The starting design was a 75-residue helical minibinder modelled against a UPF0147 family protein from a Candidatus Woesearchaeota archaeon. All structures and binding effects described here were computed, and none was measured in a laboratory.

Target sequence: MVGKKQVDQVIEFLSDLKEESGVPKNVKSKIQEIINSLHDRSDISIKINKALTNLEEIADDANMQSYTRTQIWNVISLLEKLAC

Starting design: SRAERIRAARRRLKKDIRAFRRIRQNIPRGKWGSPVPPVRRAFRESLAALAAAGPNPELDAMFRTLEVLYEELTQ

Structure prediction before any mutation:
């Protein structure tokens, strides 16, 4: 069951990831947009599915470190569990 | 080469993640079981591609996403 606590954990993870060294400026901006959308008052399933779509687009960006891409997929996996 | 195998595994995992998500969206929750045989075959092929690529943290993380979708579609 999806709750505010689990979404807050994802937001915290994304906030930390955004500030990691070597993260390109465009990726930082996209991560911030996802964080903002997760704070939105929209239905939680809508927010999660929008975040999944946006995160997958970021994961396709060739201009990022392997570590960053790995962490993006870890977030995707977590959100996929919440969307169940 | 190892690099080629990693790229091939990445492409296959991404393709299967998208396909499983699409199947989930098109099958109403709780009405039918998933189309289990083609989903199982695809999952096996992604696992084989992952194994051929060798240890890779990104591929492992992608595979975890596929596993979540697989469990949902096959249970």
């Amino acid at each position: 069951m999806v709750g505010k606590k689990q979404v807050d954990q994802v937001i915290e993870f994304l906030s930390d990831l955004k500030e990691e060294s070597g993260v390109p400026k465009n990726v930082k901006s996209k991560i911030q947009e996802i964080i903002n959308s997760l704070h939105d008052r929209s239905d939680i399933s809508i927010k999660i599915n929008k975040a999944l779509t946006n995160l997958e687009e970021i994961a396709d960006d060739a201009n990022m470190q392997s570590y960053t891409r790995t962490q993006i997929w870890n977030v995707i996996s977590l959100l996929e569990k919440l969307a169940c | 080469s190892r690099a080629e195998r990693i790229r091939a595994a990445r492409r296959r995992l991404k393709k299967d993640i998208r396909a499983f998500r699409r199947i989930r969206q098109n099958i109403p929750r709780g009405k039918w079981g998933s189309p289990v045989p083609p989903v199982r075959r695809a999952f096996r092929e992604s696992l084989a591609a992952l194994a051929a690529a060798g240890p890779n943290p990104e591929l492992d993380a992608m595979f975890r996403t596929l596993e979540v979708l697989y469990e949902e579609l096959t249970q």

The binder rested on a largely helical face of the target, using its first and third helices. From helix 1, K14, R18, R21 and R24 formed salt bridges across the target's acidic E56, D60 and E80. Helix 3 ran from the target's R69 to its K81, and the binder's I17, A61, M62 and T65 gathered around the target's W73. Each mutant below was made from, and compared with, the best design so far, called the template.

## Mutant 1: R10→S

With the template as the baseline, R10→S left predicted affinity about where it was. The binder's R10, on helix 1, had sat near the target's R69, placing like charges together. Serine removed that pairing and made no lasting contact of its own. The repulsion was probably mild, as it often is between flexible side chains that can reach water.

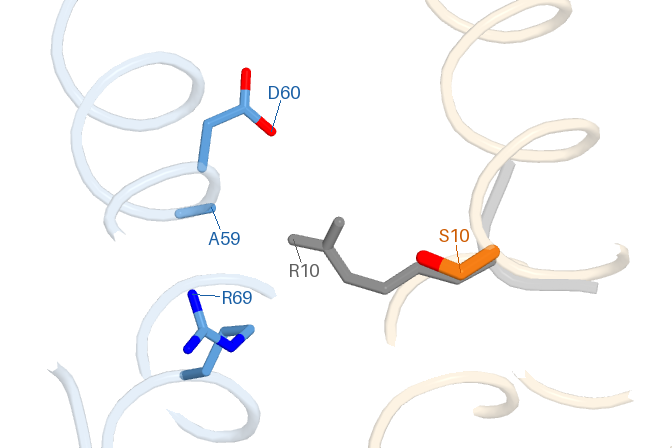
R10→S beside the target's A59, D60 and R69, with the old side chain gray, the new one orange and target residues blue. Dashes in these pictures mark polar contacts in a single prediction; some don't hold up in repeat predictions, and the text doesn't count them.

## Mutant 2: R29→K

Carrying R29→K, the binder was essentially unchanged in predicted binding. This position lay on helix 2, where neither arginine nor lysine engaged the target consistently. The change also preserved the positive charge, so the interface had little to respond to. The template kept R29.

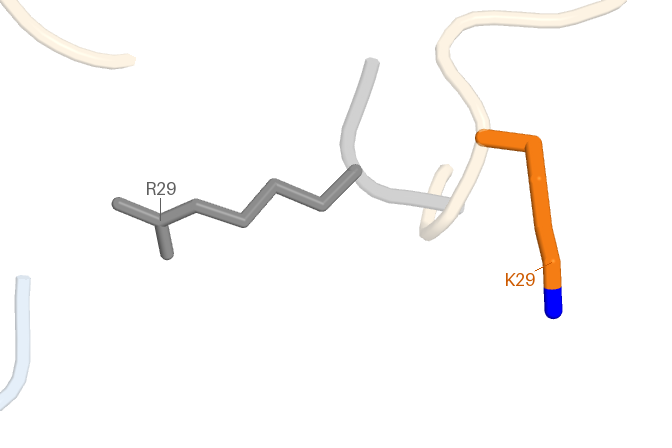
R29→K, with the old binder laid onto the new pose and no target residue near enough to draw.

## Mutant 3: E58→K

Per the model, E58→K lowered affinity sharply. On helix 3, E58 had lain against the target's R69, formed a salt bridge with it and hydrogen-bonded through its backbone to the target's T70. The lysine mutant could not be placed reliably on the target. Reversing the charge probably turned a well-positioned attraction into repulsion, and E58 stayed.

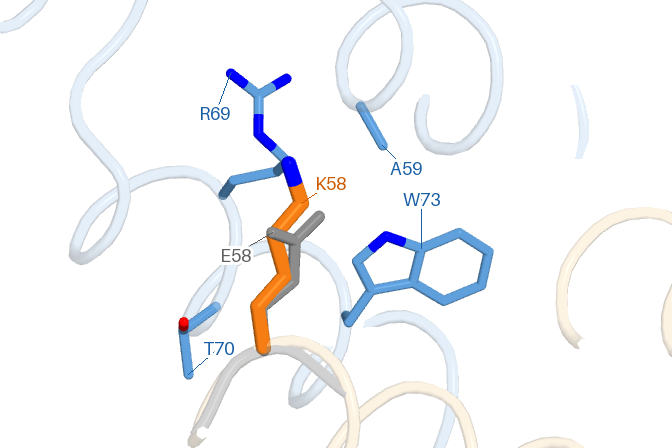
E58→K laid onto the template's pose, near the target's A59, R69, T70 and W73.

## Mutant 4: R10→G + K14→F

With R10→G + K14→F built in, the binder was predicted to be a much looser partner. No dependable binding arrangement emerged. Phenylalanine could not replace the salt bridge from K14 to the target's D60, and glycine tends to destabilize helices, so helix 1 may have suffered twice. Serine had been tolerated at position 10, but that did not clear glycine of blame. Neither change was kept.

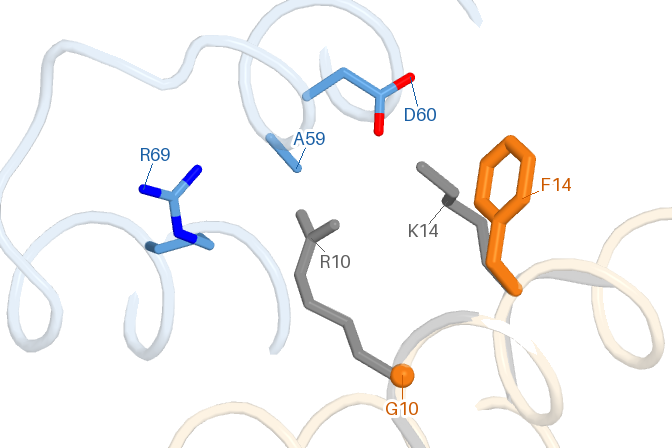
R10→G + K14→F laid onto the template's pose, with the target's A59, D60 and R69.

## Mutant 5: R64→N

The next change, R64→N, tended to leave computed binding alone. From helix 3, arginine had hydrogen-bonded to the target's N74, whereas the shorter asparagine only grazed the target's S77. In this template the hydrogen bond appeared dispensable, perhaps because water can satisfy such polar groups too. With nothing gained, R64 remained.

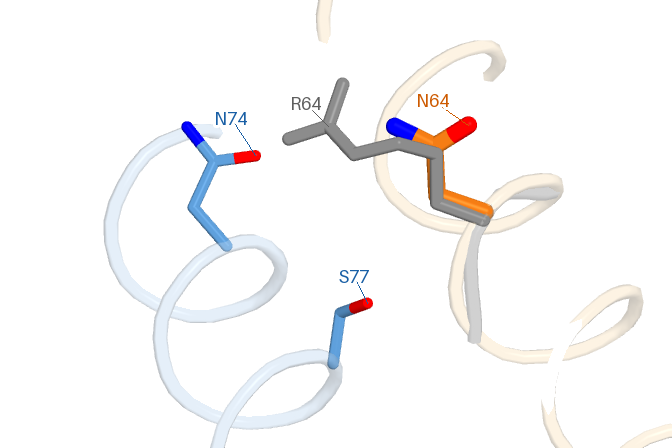
R64→N next to the target's N74 and S77.

## Mutant 6: V68→I

Relative to the template, V68→I raised predicted affinity. Valine on helix 3 had rested against the target's E80 and K81, and isoleucine kept those contacts while also reaching the target's S77. Although glutamate and lysine end in charges, their carbon stems offer nonpolar surface, which the extra carbon of isoleucine probably helped to cover. This mutant became the template.

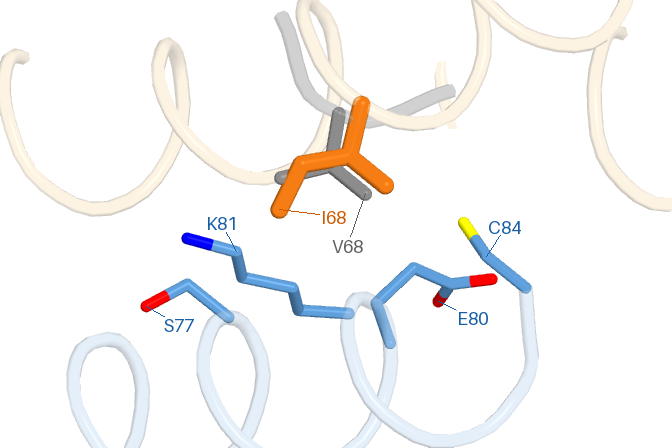
V68→I among the target's S77, E80, K81 and C84.

## Mutant 7: R21→H + A61→S

Carrying R21→H + A61→S, the binder was severely impaired in modelled binding. R21 had bridged the target's E56 and E80, while A61 had nestled against the target's W73. Histidine is shorter than arginine and mostly uncharged at neutral pH, and serine brought a hydroxyl into a nonpolar contact. Either could explain why the mutant found no convincing position on the target, and both were discarded.

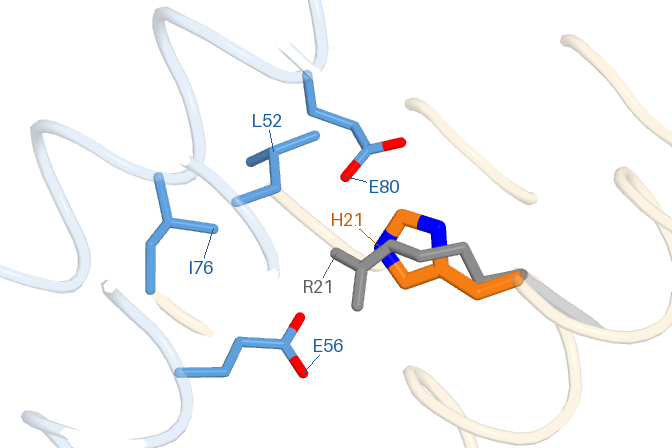
R21→H laid onto the template's pose, with the target's L52, E56, I76 and E80.

## Mutant 8: I68→T

According to the model, I68→T reduced affinity. Threonine still met the target's E80 and K81 but no longer reached its S77, and a new contact between the binder's A61 and the target's N74 did not compensate. Valine, isoleucine and threonine all branch close to the backbone, so the advantage of isoleucine probably lay in its greater nonpolar bulk. I68 was retained.

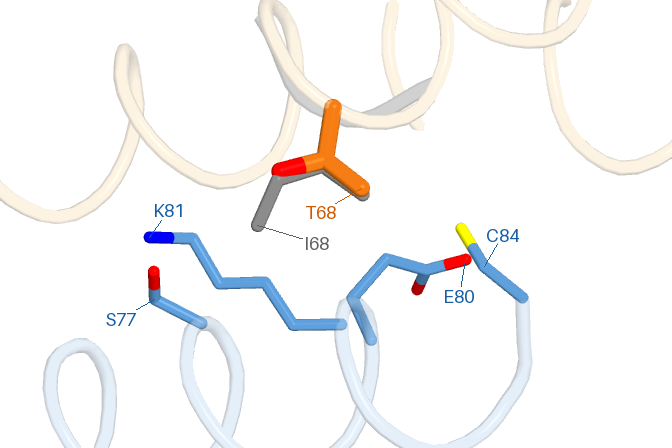
I68→T facing the target's S77, E80, K81 and C84.

## Mutant 9: E67→R + E72→D

Once E67→R + E72→D were introduced, the binder was expected to be a tighter partner. Both lay on helix 3. Position 67 had no persistent target contact before or after, while D72 settled against the target's C84, which E72 had only brushed. The binder's Q25 also gained a hydrogen bond to the target's N49. A closer fit at 72 or the charge reversal at 67 could have helped, but they were not separated. Both entered the template.

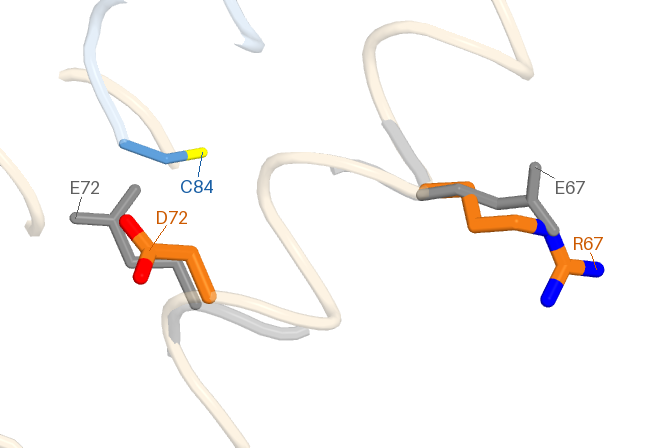
E67→R + E72→D, with the target's C84.

## Mutant 10: R24→A + L69→M

The pair R24→A + L69→M tended to worsen predicted binding. In this template R24 only skimmed the target's A83 and C84, and alanine lost even that. Methionine lay against the target's E80, as leucine had. Elsewhere, the binder's R64 gained contact with the target's S77, but the salt bridge from binder R18 to target E56 disappeared, as did the bond from binder Q25 to target N49. Helix 1 may have been held less well, though neither change could be singled out. The template stood.

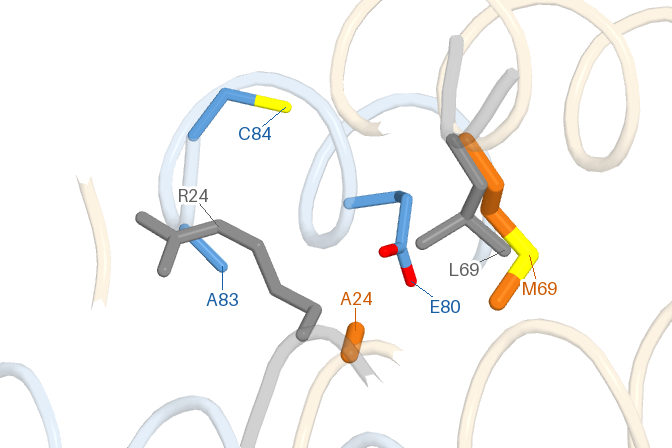
R24→A + L69→M near the target's E80, A83 and C84.

## Mutant 11: R64→N

Against the current template, R64→N lowered predicted affinity. Asparagine again gave up the hydrogen bond to the target's N74 and made only glancing contact with its S77. This time the binder's T65 also rearranged its hydrogen bonds to that serine and lost the target's E80, while the binder's I68 lost the target's K81. A change that had been neutral earlier thus carried a cost, possibly because the altered helix 3 now relied more on R64 for its seating. Arginine stayed.

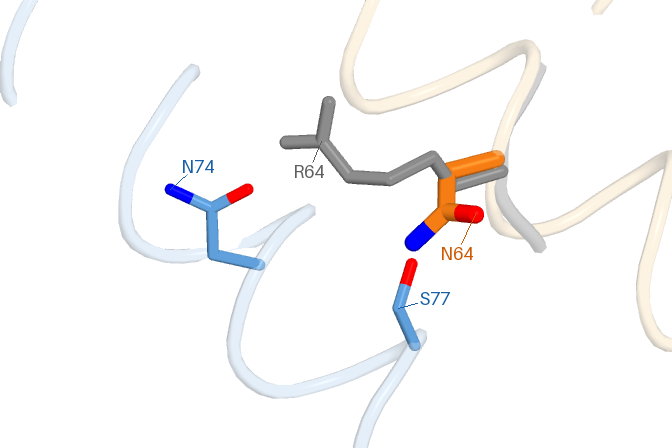
R64→N in the updated template, beside the target's N74 and S77.

## Mutant 12: T65→V

With T65→V, the binder was improved in computed binding. Threonine had touched the target's W73, I76 and E80 and hydrogen-bonded to the backbone of its S77. Valine, similar in shape but without the hydroxyl, packed against the target's I76 and S77. The bond from binder Q25 to target N49 also dropped out, so the contacts alone did not explain the gain. Burying a methyl group beside the target's I76 may simply have cost less than burying a hydroxyl. V65 joined the template.

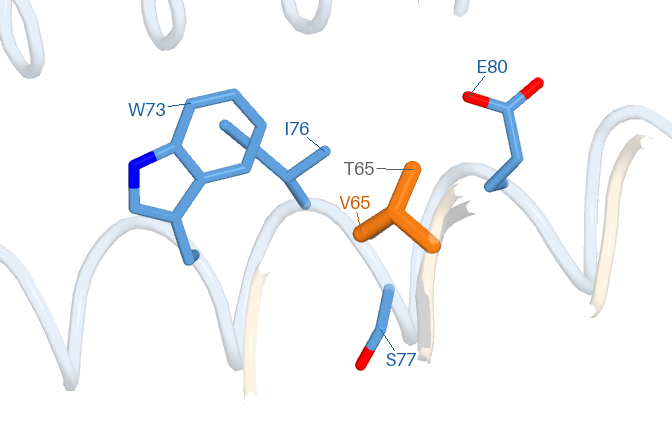
T65→V against the target's W73, I76, S77 and E80.

## Mutant 13: K14→R + P35→Y

Per the model, K14→R + P35→Y boosted affinity. Lysine had paired only with the target's D60, whereas arginine, with its broad charged tip, bridged the target's E56 and D60 and lay against both and its W73. The binder's R10 gained a hydrogen bond to the backbone of target A59, and its R21 added packing against target E56. On helix 2, neither proline nor tyrosine at 35 held a target contact. Both changes were carried forward, although this comparison could not divide the credit.

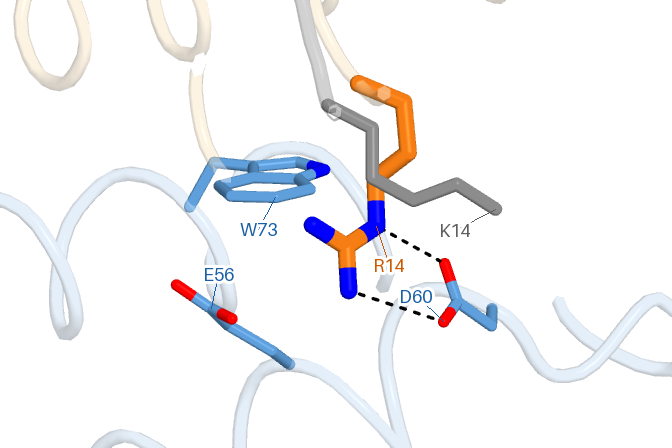
K14→R with the target's E56, D60 and W73.

## Mutant 14: R10→Y + R12→Q

Given R10→Y + R12→Q, the binder was predicted to hold the target far more loosely. Y10 abandoned arginine's hydrogen bond to the target's A59 and lay against its W73, and the binder shifted. The binder's R14 exchanged the target's D60 for its E80, and both R14 and the binder's I17 came off the tryptophan. Position 12 made no steady contact either way. The aromatic ring may have drawn helix 1 out of register, although a role for Q12 was not excluded. Neither change was adopted.

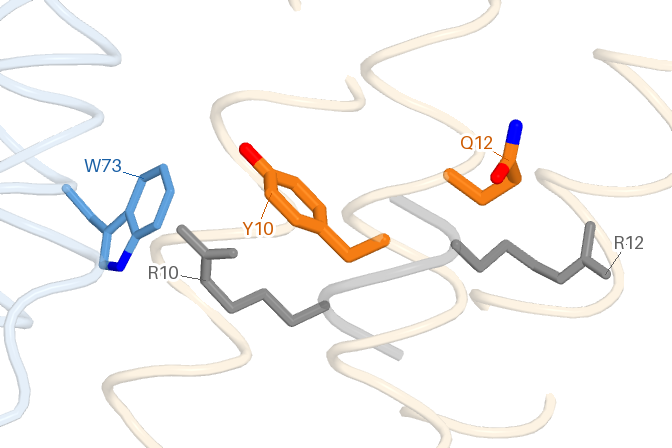
R10→Y + R12→Q and the target's W73, with the old binder laid onto the new pose.

## Mutant 15: R14→K

The reversal R14→K left modelled binding much the same. Lysine kept only the salt bridge to the target's D60. The binder's R21 lost its packing against the target's E56, but R18 formed a salt bridge there, and the binder's V65 reached the target's E80. Arginine's richer contacts therefore seemed replaceable. Because Y35 was still present, it may have contributed to the earlier gain, perhaps through the binder's own fold, which the interface contacts could not show. The template kept R14.

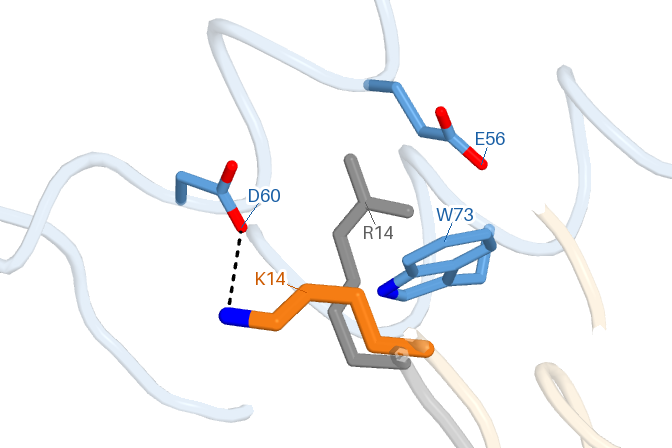
R14→K beside the target's E56, D60 and W73.

## Mutant 16: R7→A + L69→I

Compared with the template, R7→A + L69→I held predicted affinity near baseline. Position 7, on helix 1, had no regular contact with the target in either form. On helix 3, isoleucine leaned on the target's E80 just as leucine had, suggesting some freedom in nonpolar shape there. The changes were not carried forward.

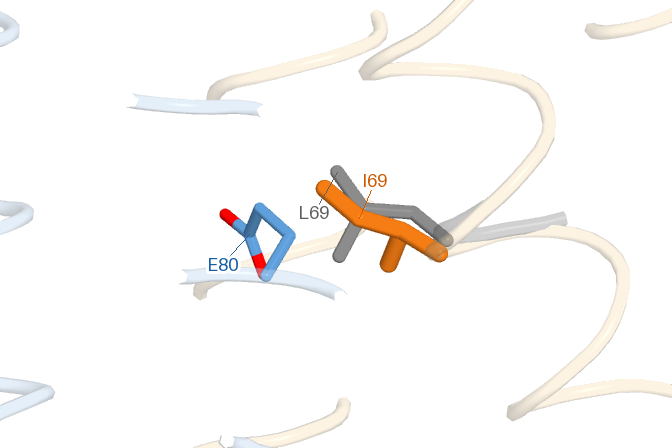
L69→I against the target's E80.

## Mutant 17: A61→L + V65→L

Carrying A61→L + V65→L, the binder was greatly impaired in predicted binding and had no well-defined placement. A61 had fitted against the target's W73, and V65 against its I76 and S77, on successive turns of helix 3. Both leucines preserved nonpolar character but added bulk, so one or both probably crowded a closely packed surface. The smaller residues stayed.

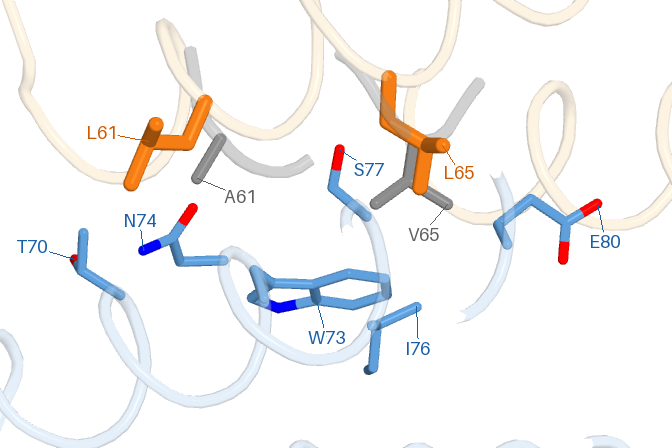
A61→L + V65→L laid onto the template's pose, among the target's T70, W73, N74, I76, S77 and E80.

## Mutant 18: R21→I

In the model, R21→I cut affinity steeply. Arginine had stretched along the target's L52, E56 and E80, forming salt bridges with both glutamates, which the short, uncharged isoleucine scarcely reached. The binder's R10 also lost its bond to the target's A59, and a new contact from binder V65 to target W73 did not make up the loss. This lone change suggested a need for reach and positive charge at 21, consistent with the earlier histidine-containing mutant. R21 was kept.

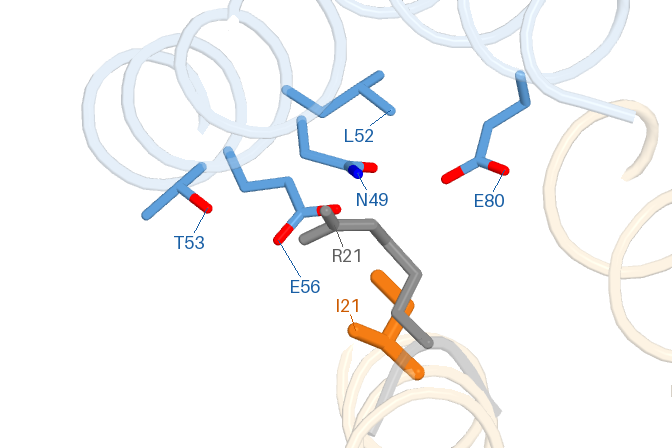
R21→I with the target's N49, L52, T53, E56 and E80.

## The resulting design

The best design overall was mutant 13, which differed from the start by K14→R + P35→Y + T65→V + E67→R + V68→I + E72→D. It was predicted to bind far better than the starting design, with a confidently modelled interface.

Final design: SRAERIRAARRRLRKDIRAFRRIRQNIPRGKWGSYVPPVRRAFRESLAALAAAGPNPELDAMFRVLRILYEDLTQ

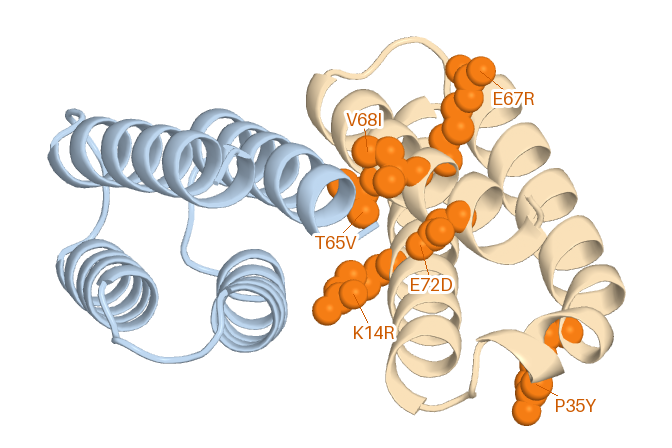
The whole final complex, with the target pale blue, the binder pale orange and side chains that differ from the start as orange spheres.

## What this target wants

The predictions favored complementary charges around a snug nonpolar center. On the binder, the clearest requirements were a long, positive arginine at 21, spanning the target's E56 and E80, and glutamate at 58, facing the target's R69. Either lysine or arginine served at binder position 14 opposite the target's D60, with the binder's R18 and R24 completing the basic stripe.

In the center, the favored design surrounded the target's W73 with the binder's I17, a small A61 and M62, although 17 and 62 were never varied. Along helix 3, the model preferred valine to threonine at 65 and isoleucine to valine or threonine at 68, and it accepted leucine or isoleucine at 69. R64, reaching the target's N74, was worth keeping in the later template. Y35, R67 and D72 arrived in paired changes, so their individual value remained uncertain.

The predictions argued against a positive charge at binder position 58, a short uncharged residue at 21 and a small polar one at 68. With less certainty, since the changes came in pairs, they also disfavored extra bulk at 61 and 65 and aromatic rings at 10 or 14.